Biochemist: The target is L-2-amino-thiazoline-4-carboxylic acid hydrolase from Candidatus Bathyarchaeota, or possibly one domain of it. Where does our 79-residue minibinder sit?

Target: MSLQSPHEFYNVYRDDPAEAKREAYRIGQRMGLAIMEEEDIEGQGLKDLSEIIECAMRQIYGEHNTIVEDGRVIISNSGFCAIMRAALTHNFSWRWIDEHLAWPCLEGLASIVRCDYELRIPSARCRGDKECIHVFELKKDK

Starting binder: EDLTPEEIRELFEDWDPEEERRFVRRAIRRLRRLLRRLRRRGHRRRRTIISFLRFLMALVVGGDFDEDLAEELRRLMRE

Folding the sequences together gives this model.
């Protein structure tokens, strides 16, 4: 199965985190290709990267902020998060899903446009921080 | 260490209920748009679109969801 709900994914992969991350990355790549086709995104520039990321984040977040600054794409959210809601509804680990499904999926998604960028998570509510911040930036030491 | 359910609920309780409703309405509109494209395009990217529908359904099922839409989403998932 290529894509699964978060609680199904948790139940299947909870005991194999390395395979979870690999599958999540592949899921992200498939999502990225689908988004590019649906939104007619064909470039591989920073603007194209920010568009594909914004499309993906709109599936999970309500009102949030996405900015492009100094060669980075920065997403911040202190509001609604569908993954957090699903975790309460289906009683799965929010942190586990972020670490093994959501974040690797976003990396796979970005890799379709820019494989020289990486994801950093300087702030995450699933770790007890006050807001979520995702940063896509150029890999060091290339 | 994972947040407890109580700690998660405290974060959730700070959310604006209107924001959640706007998210659900937006998700519904996107799902309907994807369904129309699936029917028009035949089988190209069908598997990917169905996967999006399953993912979105899993995120929004479980509470304050319109019963008519839930039935529509279940029907879409059978296709």
């Amino acid at each position: 199965m290529s894509l699964q709900s978060p609680h199904e994914f948790y139940n299947v992969y909870r005991d194999d985190p390395a395979e979870a991350k690999r599958e999540a990355y592949r899921i992200g790549q498939r999502m990225g290709l689908a988004i590019m086709e649906e939104e007619d995104i064909e470039g591989q520039g920073l603007k194209d990267l920010s568009e594909i990321i914004e499309c993906a984040m709109r599936q999970i977040y309500g009102e949030h902020n996405t900015i492009v600054e100094d060669g980075r794409v920065i997403i911040s959210n202190s509001g609604f998060c569908a993954i957090m809601r699903a975790a309460l509804t289906h009683n799965f680990s929010w942190r586990w899903i972020d670490e093994h499904l959501a974040w690797p999926c976003l990396e796979g998604l970005a890799s379709i446009v820019r494989c020289d960028y990486e994801l950093r998570i300087p702030s995450a509510r699933c770790r007890g921080d006050k807001e979520c911040i995702h940063v896509f930036e150029l890999k060091k030491d290339k | 260490e994972d947040l407890t359910p109580e700690e998660i609920r405290e974060l959730f309780e700070d959310w604006d209920p209107e924001e959640e409703r706007r998210f659900v309405r937006r998700a519904i509109r996107r799902l309907r748009r994807l369904l129309r494209r699936l029917r028009r395009r035949g089988h190209r990217r069908r598997r990917t679109i169905i996967s999006f529908l399953r993912f979105l359904m899993a995120l929004v099922v479980g509470g304050d969801f319109d019963e008519d839409l839930a039935e529509e989403l279940r029907r879409l998932m059978r296709e």

Structural biologist: Across several target helices and their neighboring loops. The structures and binding effects discussed here are all computed, not measured.

Biochemist: The first round changes the binder's proline 5 to arginine and glutamate 20 to asparagine. What do the originals touch?

Structural biologist: Pro5 grazes target Leu88, while Glu20 rests on target Phe80 and forms a salt bridge with Arg85. The predicted loss is large, with no reliable pose. Losing that bridge may contribute.

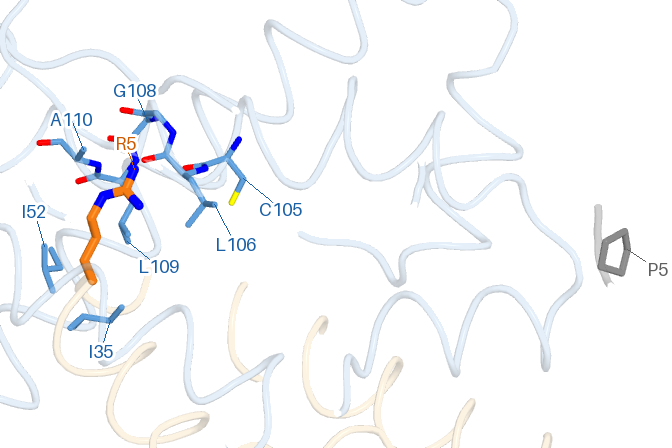
Proline 5 to arginine near target Ile35 and Leu106, with the old side chain gray, the new orange and target residues blue. Dashes in these pictures mark polar contacts in a single prediction; a bond that most other predictions lack is treated as absent in the text.

Biochemist: What about glutamate 19 to tyrosine, arginine 22 to phenylalanine and phenylalanine 23 to tryptophan, in helix 2?

Structural biologist: Glu19 and Arg22 make polar contacts with target Glu63; Phe23 lies against target Gln59, Ile60, Tyr61, Phe80 and Ala82. Predicted binding is greatly reduced, and placement becomes uncertain. Three bulky rings may crowd this patch.

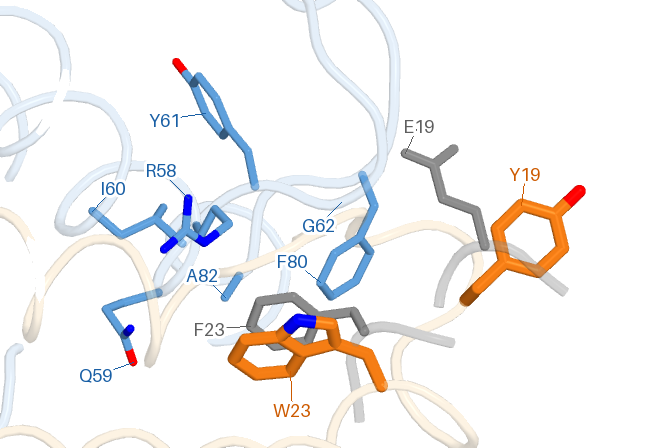
Phenylalanine 23 to tryptophan and glutamate 19 to tyrosine, beside target Tyr61, Gly62 and Phe80.

Biochemist: Glutamate 1 to leucine, glutamate 20 to serine, arginine 44 to valine and phenylalanine 52 to tyrosine?

Structural biologist: Glu1 and Phe52 brush target Arg95 and Ile35, respectively; Glu20 and Arg44 pair with target Arg85 and Glu37. A large predicted loss follows, without a dependable pose, perhaps because two charge pairs disappear.

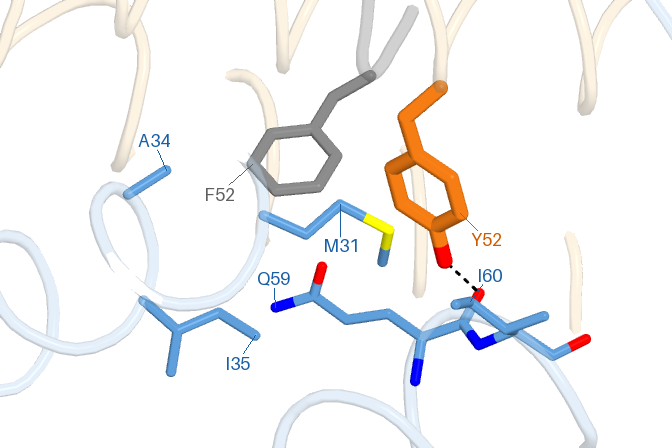
Phenylalanine 52 to tyrosine, near target Met31, Ala34 and Ile35.

Biochemist: Glutamate 20 to isoleucine, phenylalanine 23 to glutamate, leucine 56 to arginine and leucine 59 to tryptophan?

Structural biologist: Beyond the Glu20 and Phe23 contacts, Leu56 meets target Gln59, and Leu59 meets target Ala82. Predicted binding is reduced, with no trustworthy arrangement. New charges at packing positions could be costly, but no substitution is isolated.

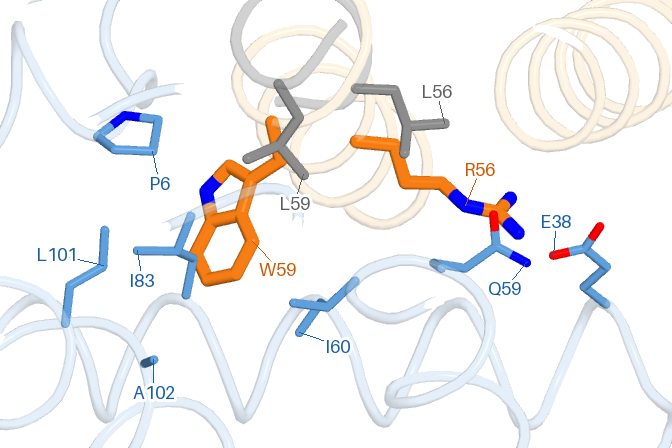
Leucine 59 to tryptophan and leucine 56 to arginine, near target Pro6, Gln59 and Ile83.

Biochemist: How about glutamate 19 to histidine, glutamate 20 to phenylalanine and leucine 34 to tyrosine?

Structural biologist: Both glutamates flank target Phe80, and Leu34 skims target Glu38. This brings a large predicted loss and an unsettled pose. Rings presumably cannot replace the glutamates' polar contacts.

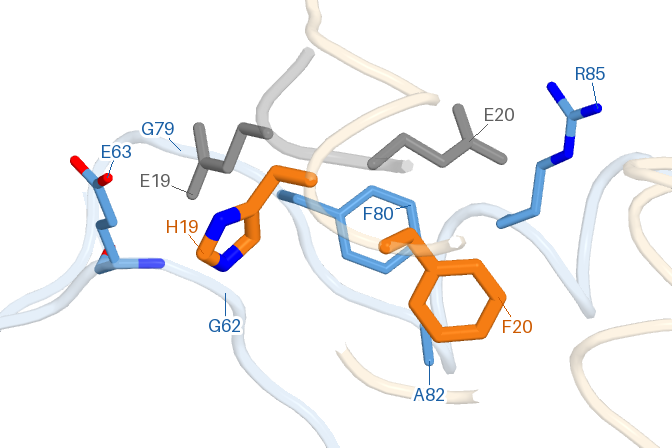
Glutamate 19 to histidine and glutamate 20 to phenylalanine, around target Glu63, Phe80 and Arg85.

Biochemist: Phenylalanine 12 to tyrosine, glutamate 20 to arginine and arginine 22 to alanine?

Structural biologist: Phe12, in helix 1, leans on target Met84 and Arg85; the other two bridge to target Arg85 and Glu63. Predicted binding is sharply reduced. The model cannot place the binder reliably, possibly because both bridges go.

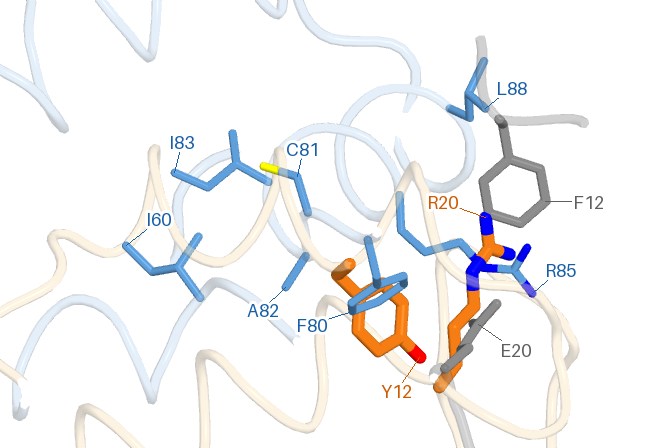
Phenylalanine 12 to tyrosine and glutamate 20 to arginine, near target Phe80 and Arg85.

Biochemist: Phenylalanine 23 to valine, phenylalanine 52 to tyrosine and leucine 56 to threonine?

Structural biologist: These touch the target's Gln59–Tyr61 patch, Ile35 (lightly) and Gln59, respectively. Predicted binding is essentially unchanged, so the starting design remains the parent. Val23 keeps only target Phe80 and Thr56 loosens, while Tyr52 reaches target Met31 and Ala34. Gains and losses may cancel.

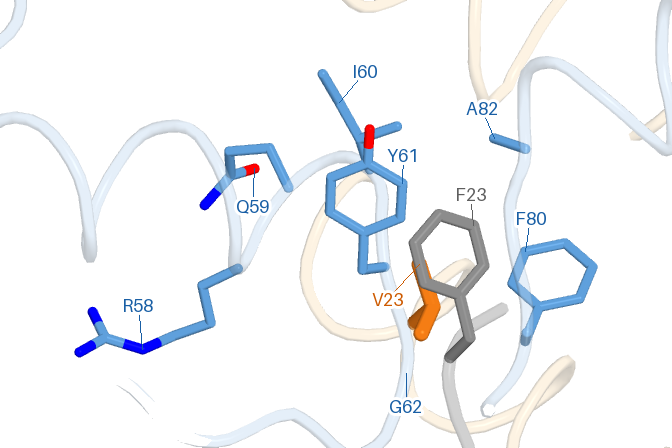
Phenylalanine 23 to valine, beside target Ile60, Tyr61 and Phe80.

Biochemist: And tryptophan 15 to valine alone?

Structural biologist: This loop residue covers target Gly79, Phe80 and Met84. The result is a predicted gain, making this the parent. Val15 retains the first two contacts, and binder Phe12 now reaches target Phe80. A smaller hydrophobic group probably lets its neighbor settle closer.

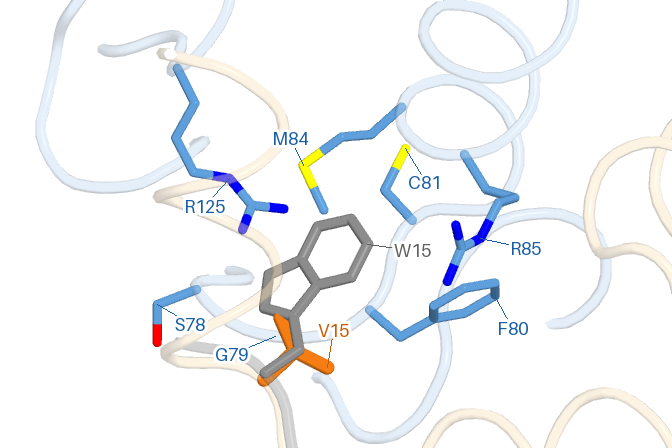
Tryptophan 15 to valine, near target Gly79, Phe80 and Met84.

Biochemist: Phenylalanine 12 to methionine, arginine 37 to lysine, isoleucine 49 to glutamine and valine 61 to leucine?

Structural biologist: Phe12 contacts target Phe80, Met84, Arg85 and Leu88; Arg37 pairs with target Glu38; the others lack steady partners. Predicted binding is improved, and all four carry forward. Met12 keeps Phe80 and Met84, Lys37 keeps the bridge, and Leu61 grazes target Thr89 and His90. Gln49 adds a hydrogen bond to target Ala34's backbone, a plausible but unisolated contributor.

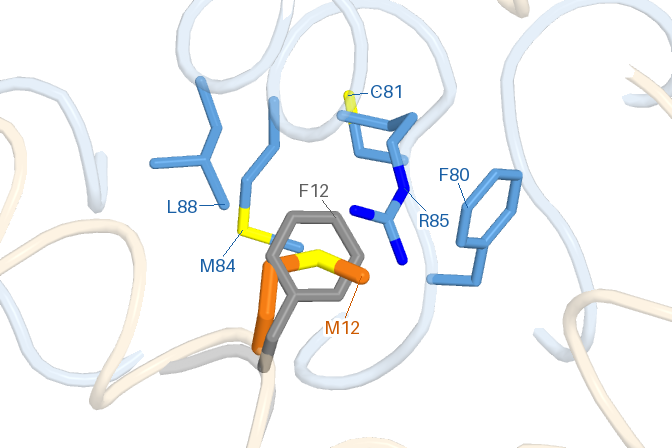
Phenylalanine 12 to methionine, against target Phe80, Met84 and Arg85.

Biochemist: Isoleucine 8 to tryptophan with glutamate 20 to leucine?

Structural biologist: Ile8 nestles against target Leu88 and Trp94, and Glu20 still pairs with target Arg85. There is a large predicted loss and no convincing pose. Crowding, the missing charge or both could be responsible.

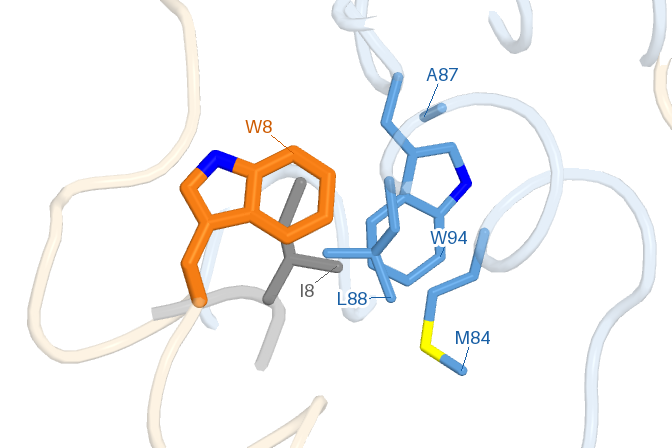
Isoleucine 8 to tryptophan, near target Leu88 and Trp94.

Biochemist: Valine 15 to lysine, arginine 26 to glutamine and phenylalanine 55 to threonine?

Structural biologist: Val15 touches target Gly79 and Phe80, Arg26 hydrogen-bonds to the target backbone at Arg58 and Tyr61, and Phe55 covers target Leu3, Gln4, Ser5 and Leu101. Predicted binding is reduced. Lys15 and Thr55 only brush the target and Gln26 loses hold, so lost packing and hydrogen bonds probably share the blame.

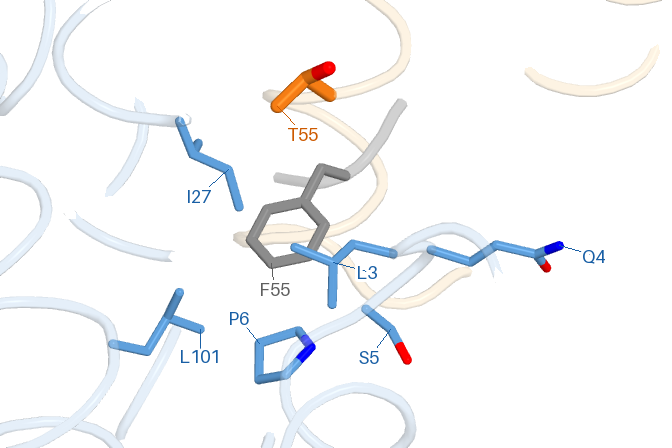
Phenylalanine 55 to threonine, near target Leu3, Ser5 and Leu101.

Biochemist: Glutamate 20 to arginine by itself?

Structural biologist: Glu20 lies on target Phe80, paired with Arg85. The predicted loss is large, and no credible pose emerges. Repulsion probably replaces attraction. Since neutral replacements also appear only in losing variants, the negative charge itself seems important.

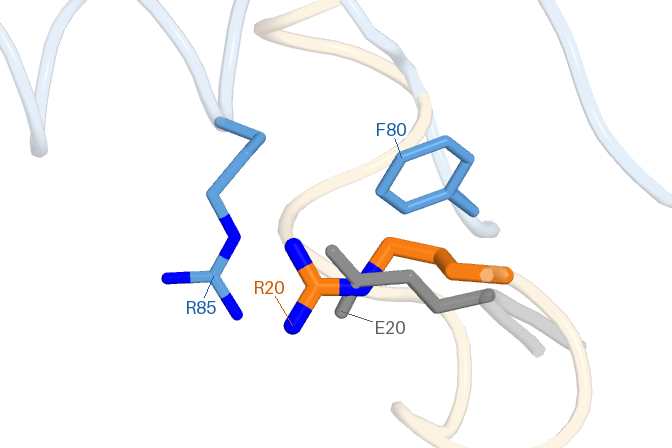
Glutamate 20 to arginine, beside target Phe80 and Arg85.

Biochemist: Histidine 43 to serine and arginine 45 to alanine?

Structural biologist: His43, in a loop, has no stable partner; Arg45, in helix 3, forms a salt bridge with target Glu37. This gives a large predicted gain and a new parent. Ser43 grazes Glu37, Ala45 fits against target Ala34 and Glu37, and binder Arg30 pairs with target Glu39. Smaller side chains may let the helix approach, outweighing the lost bridge.

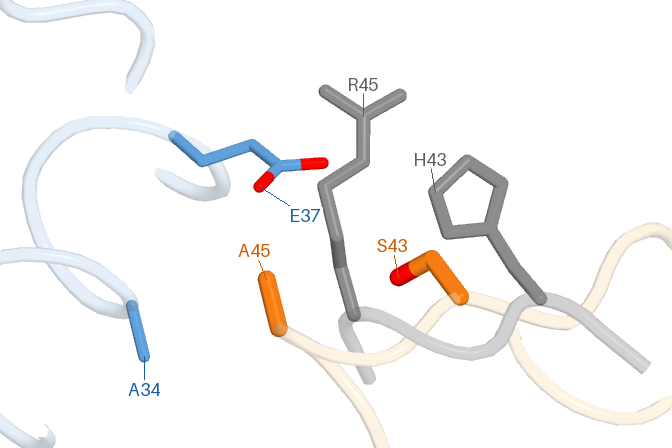
Arginine 45 to alanine and histidine 43 to serine, near target Ala34 and Glu37.

Biochemist: Arginine 30 to glutamine, glycine 62 to proline and glycine 63 to valine?

Structural biologist: Arg30 has that Glu39 bridge, and the loop glycines skim target Thr89 and Arg85. Predicted binding is improved, so these join the parent. The new side chains touch little, but the backbones of binder Ala58 and Leu61 now hydrogen-bond to target His90. A stiffer loop might position them.

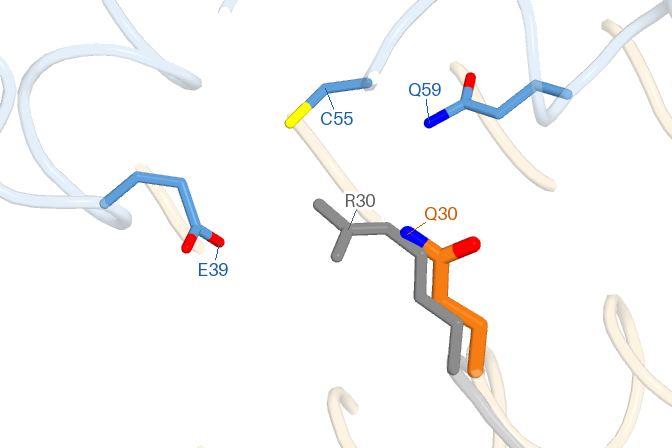
Arginine 30 to glutamine, near target Glu39 and Gln59.

Biochemist: Glutamate 19 to isoleucine and leucine 59 to tyrosine?

Structural biologist: Glu19 hydrogen-bonds to the target backbone at Glu63 and Phe80. Leu59 sits among target Pro6, Ala82, Ile83, Ala86 and Phe92. Predicted binding is much reduced. The binder shifts, Ile19 loses those bonds, and Tyr59 meets target Leu101 instead, suggesting that the ring does not fit leucine's pocket.

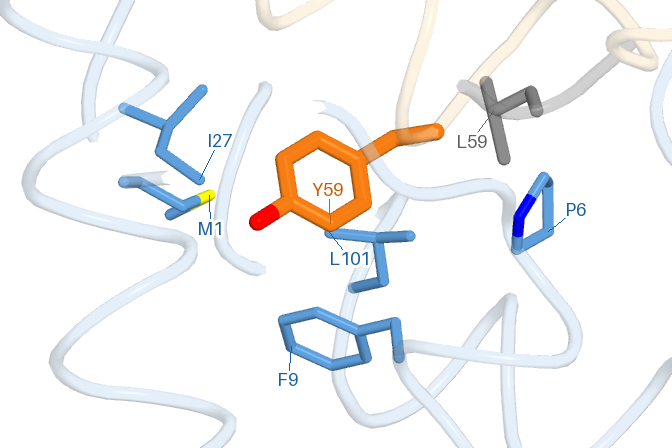
Leucine 59 to tyrosine, near target Pro6 and Leu101.

Biochemist: Leucine 3 to tryptophan and leucine 59 to isoleucine?

Structural biologist: Binder Leu3 rests on target Trp94 and Cys126, and Leu59 fills that pocket. A large predicted loss results. Trp3 adds contacts with target Gly128 and the Arg125 backbone, which hardly explains it. Ile59 loses target Ile83 and Phe92, so its different branching may fit poorly.

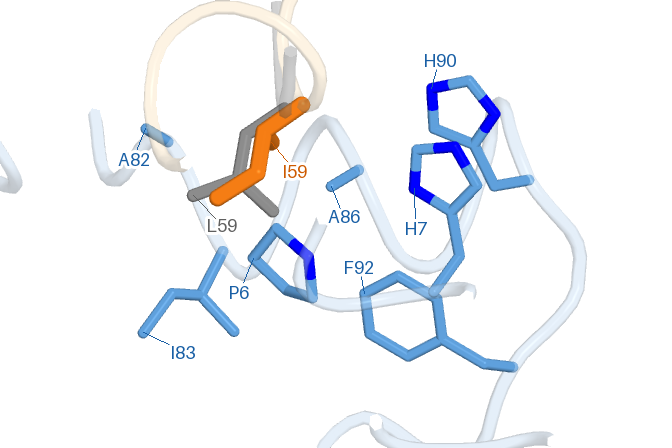
Leucine 59 to isoleucine, among target Pro6, Ile83 and Phe92.

Biochemist: Which design comes out best overall?

Structural biologist: The parent from round 14, which also carries the substitutions from rounds 8, 9 and 13. Its predicted binding is greatly improved over the start, with a confidently modelled interface.

Final binder: EDLTPEEIRELMEDVDPEEERRFVRRAIRQLRRLLRKLRRRGSRARRTQISFLRFLMALVLPVDFDEDLAEELRRLMRE

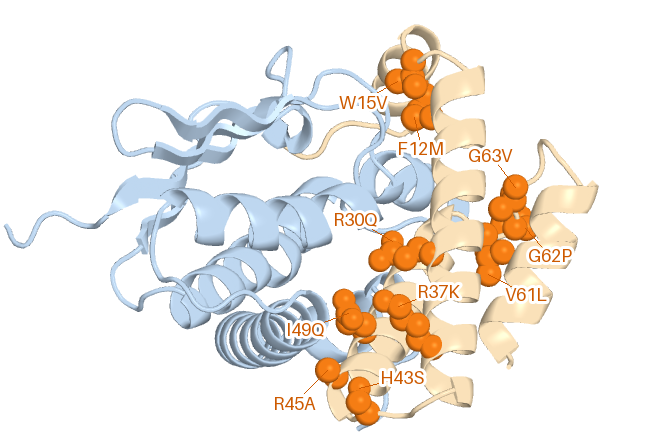
The final complex, with the target pale blue, the binder pale orange and side chains that differ from the start as orange spheres.

Biochemist: So what does this target want from a binder?

Structural biologist: The predictions favor a glutamate at binder position 20 facing target Arg85, and a compact hydrophobic residue at 15 beside target Phe80; single substitutions support both. Grouped substitutions suggest keeping Leu59 in its hydrophobic pocket, Phe55 against the target's amino-terminal segment, and Glu19 and Arg26 for backbone hydrogen bonds. They also favor small residues at 43 and 45 near target Glu37, Gln49 beside target Ala34, and a loop that presents its backbone to target His90. They argue against neutralizing or reversing the charge at 20, putting large rings or isoleucine at 59, and trading hydrophobic packing at 15 and 55 for polar side chains.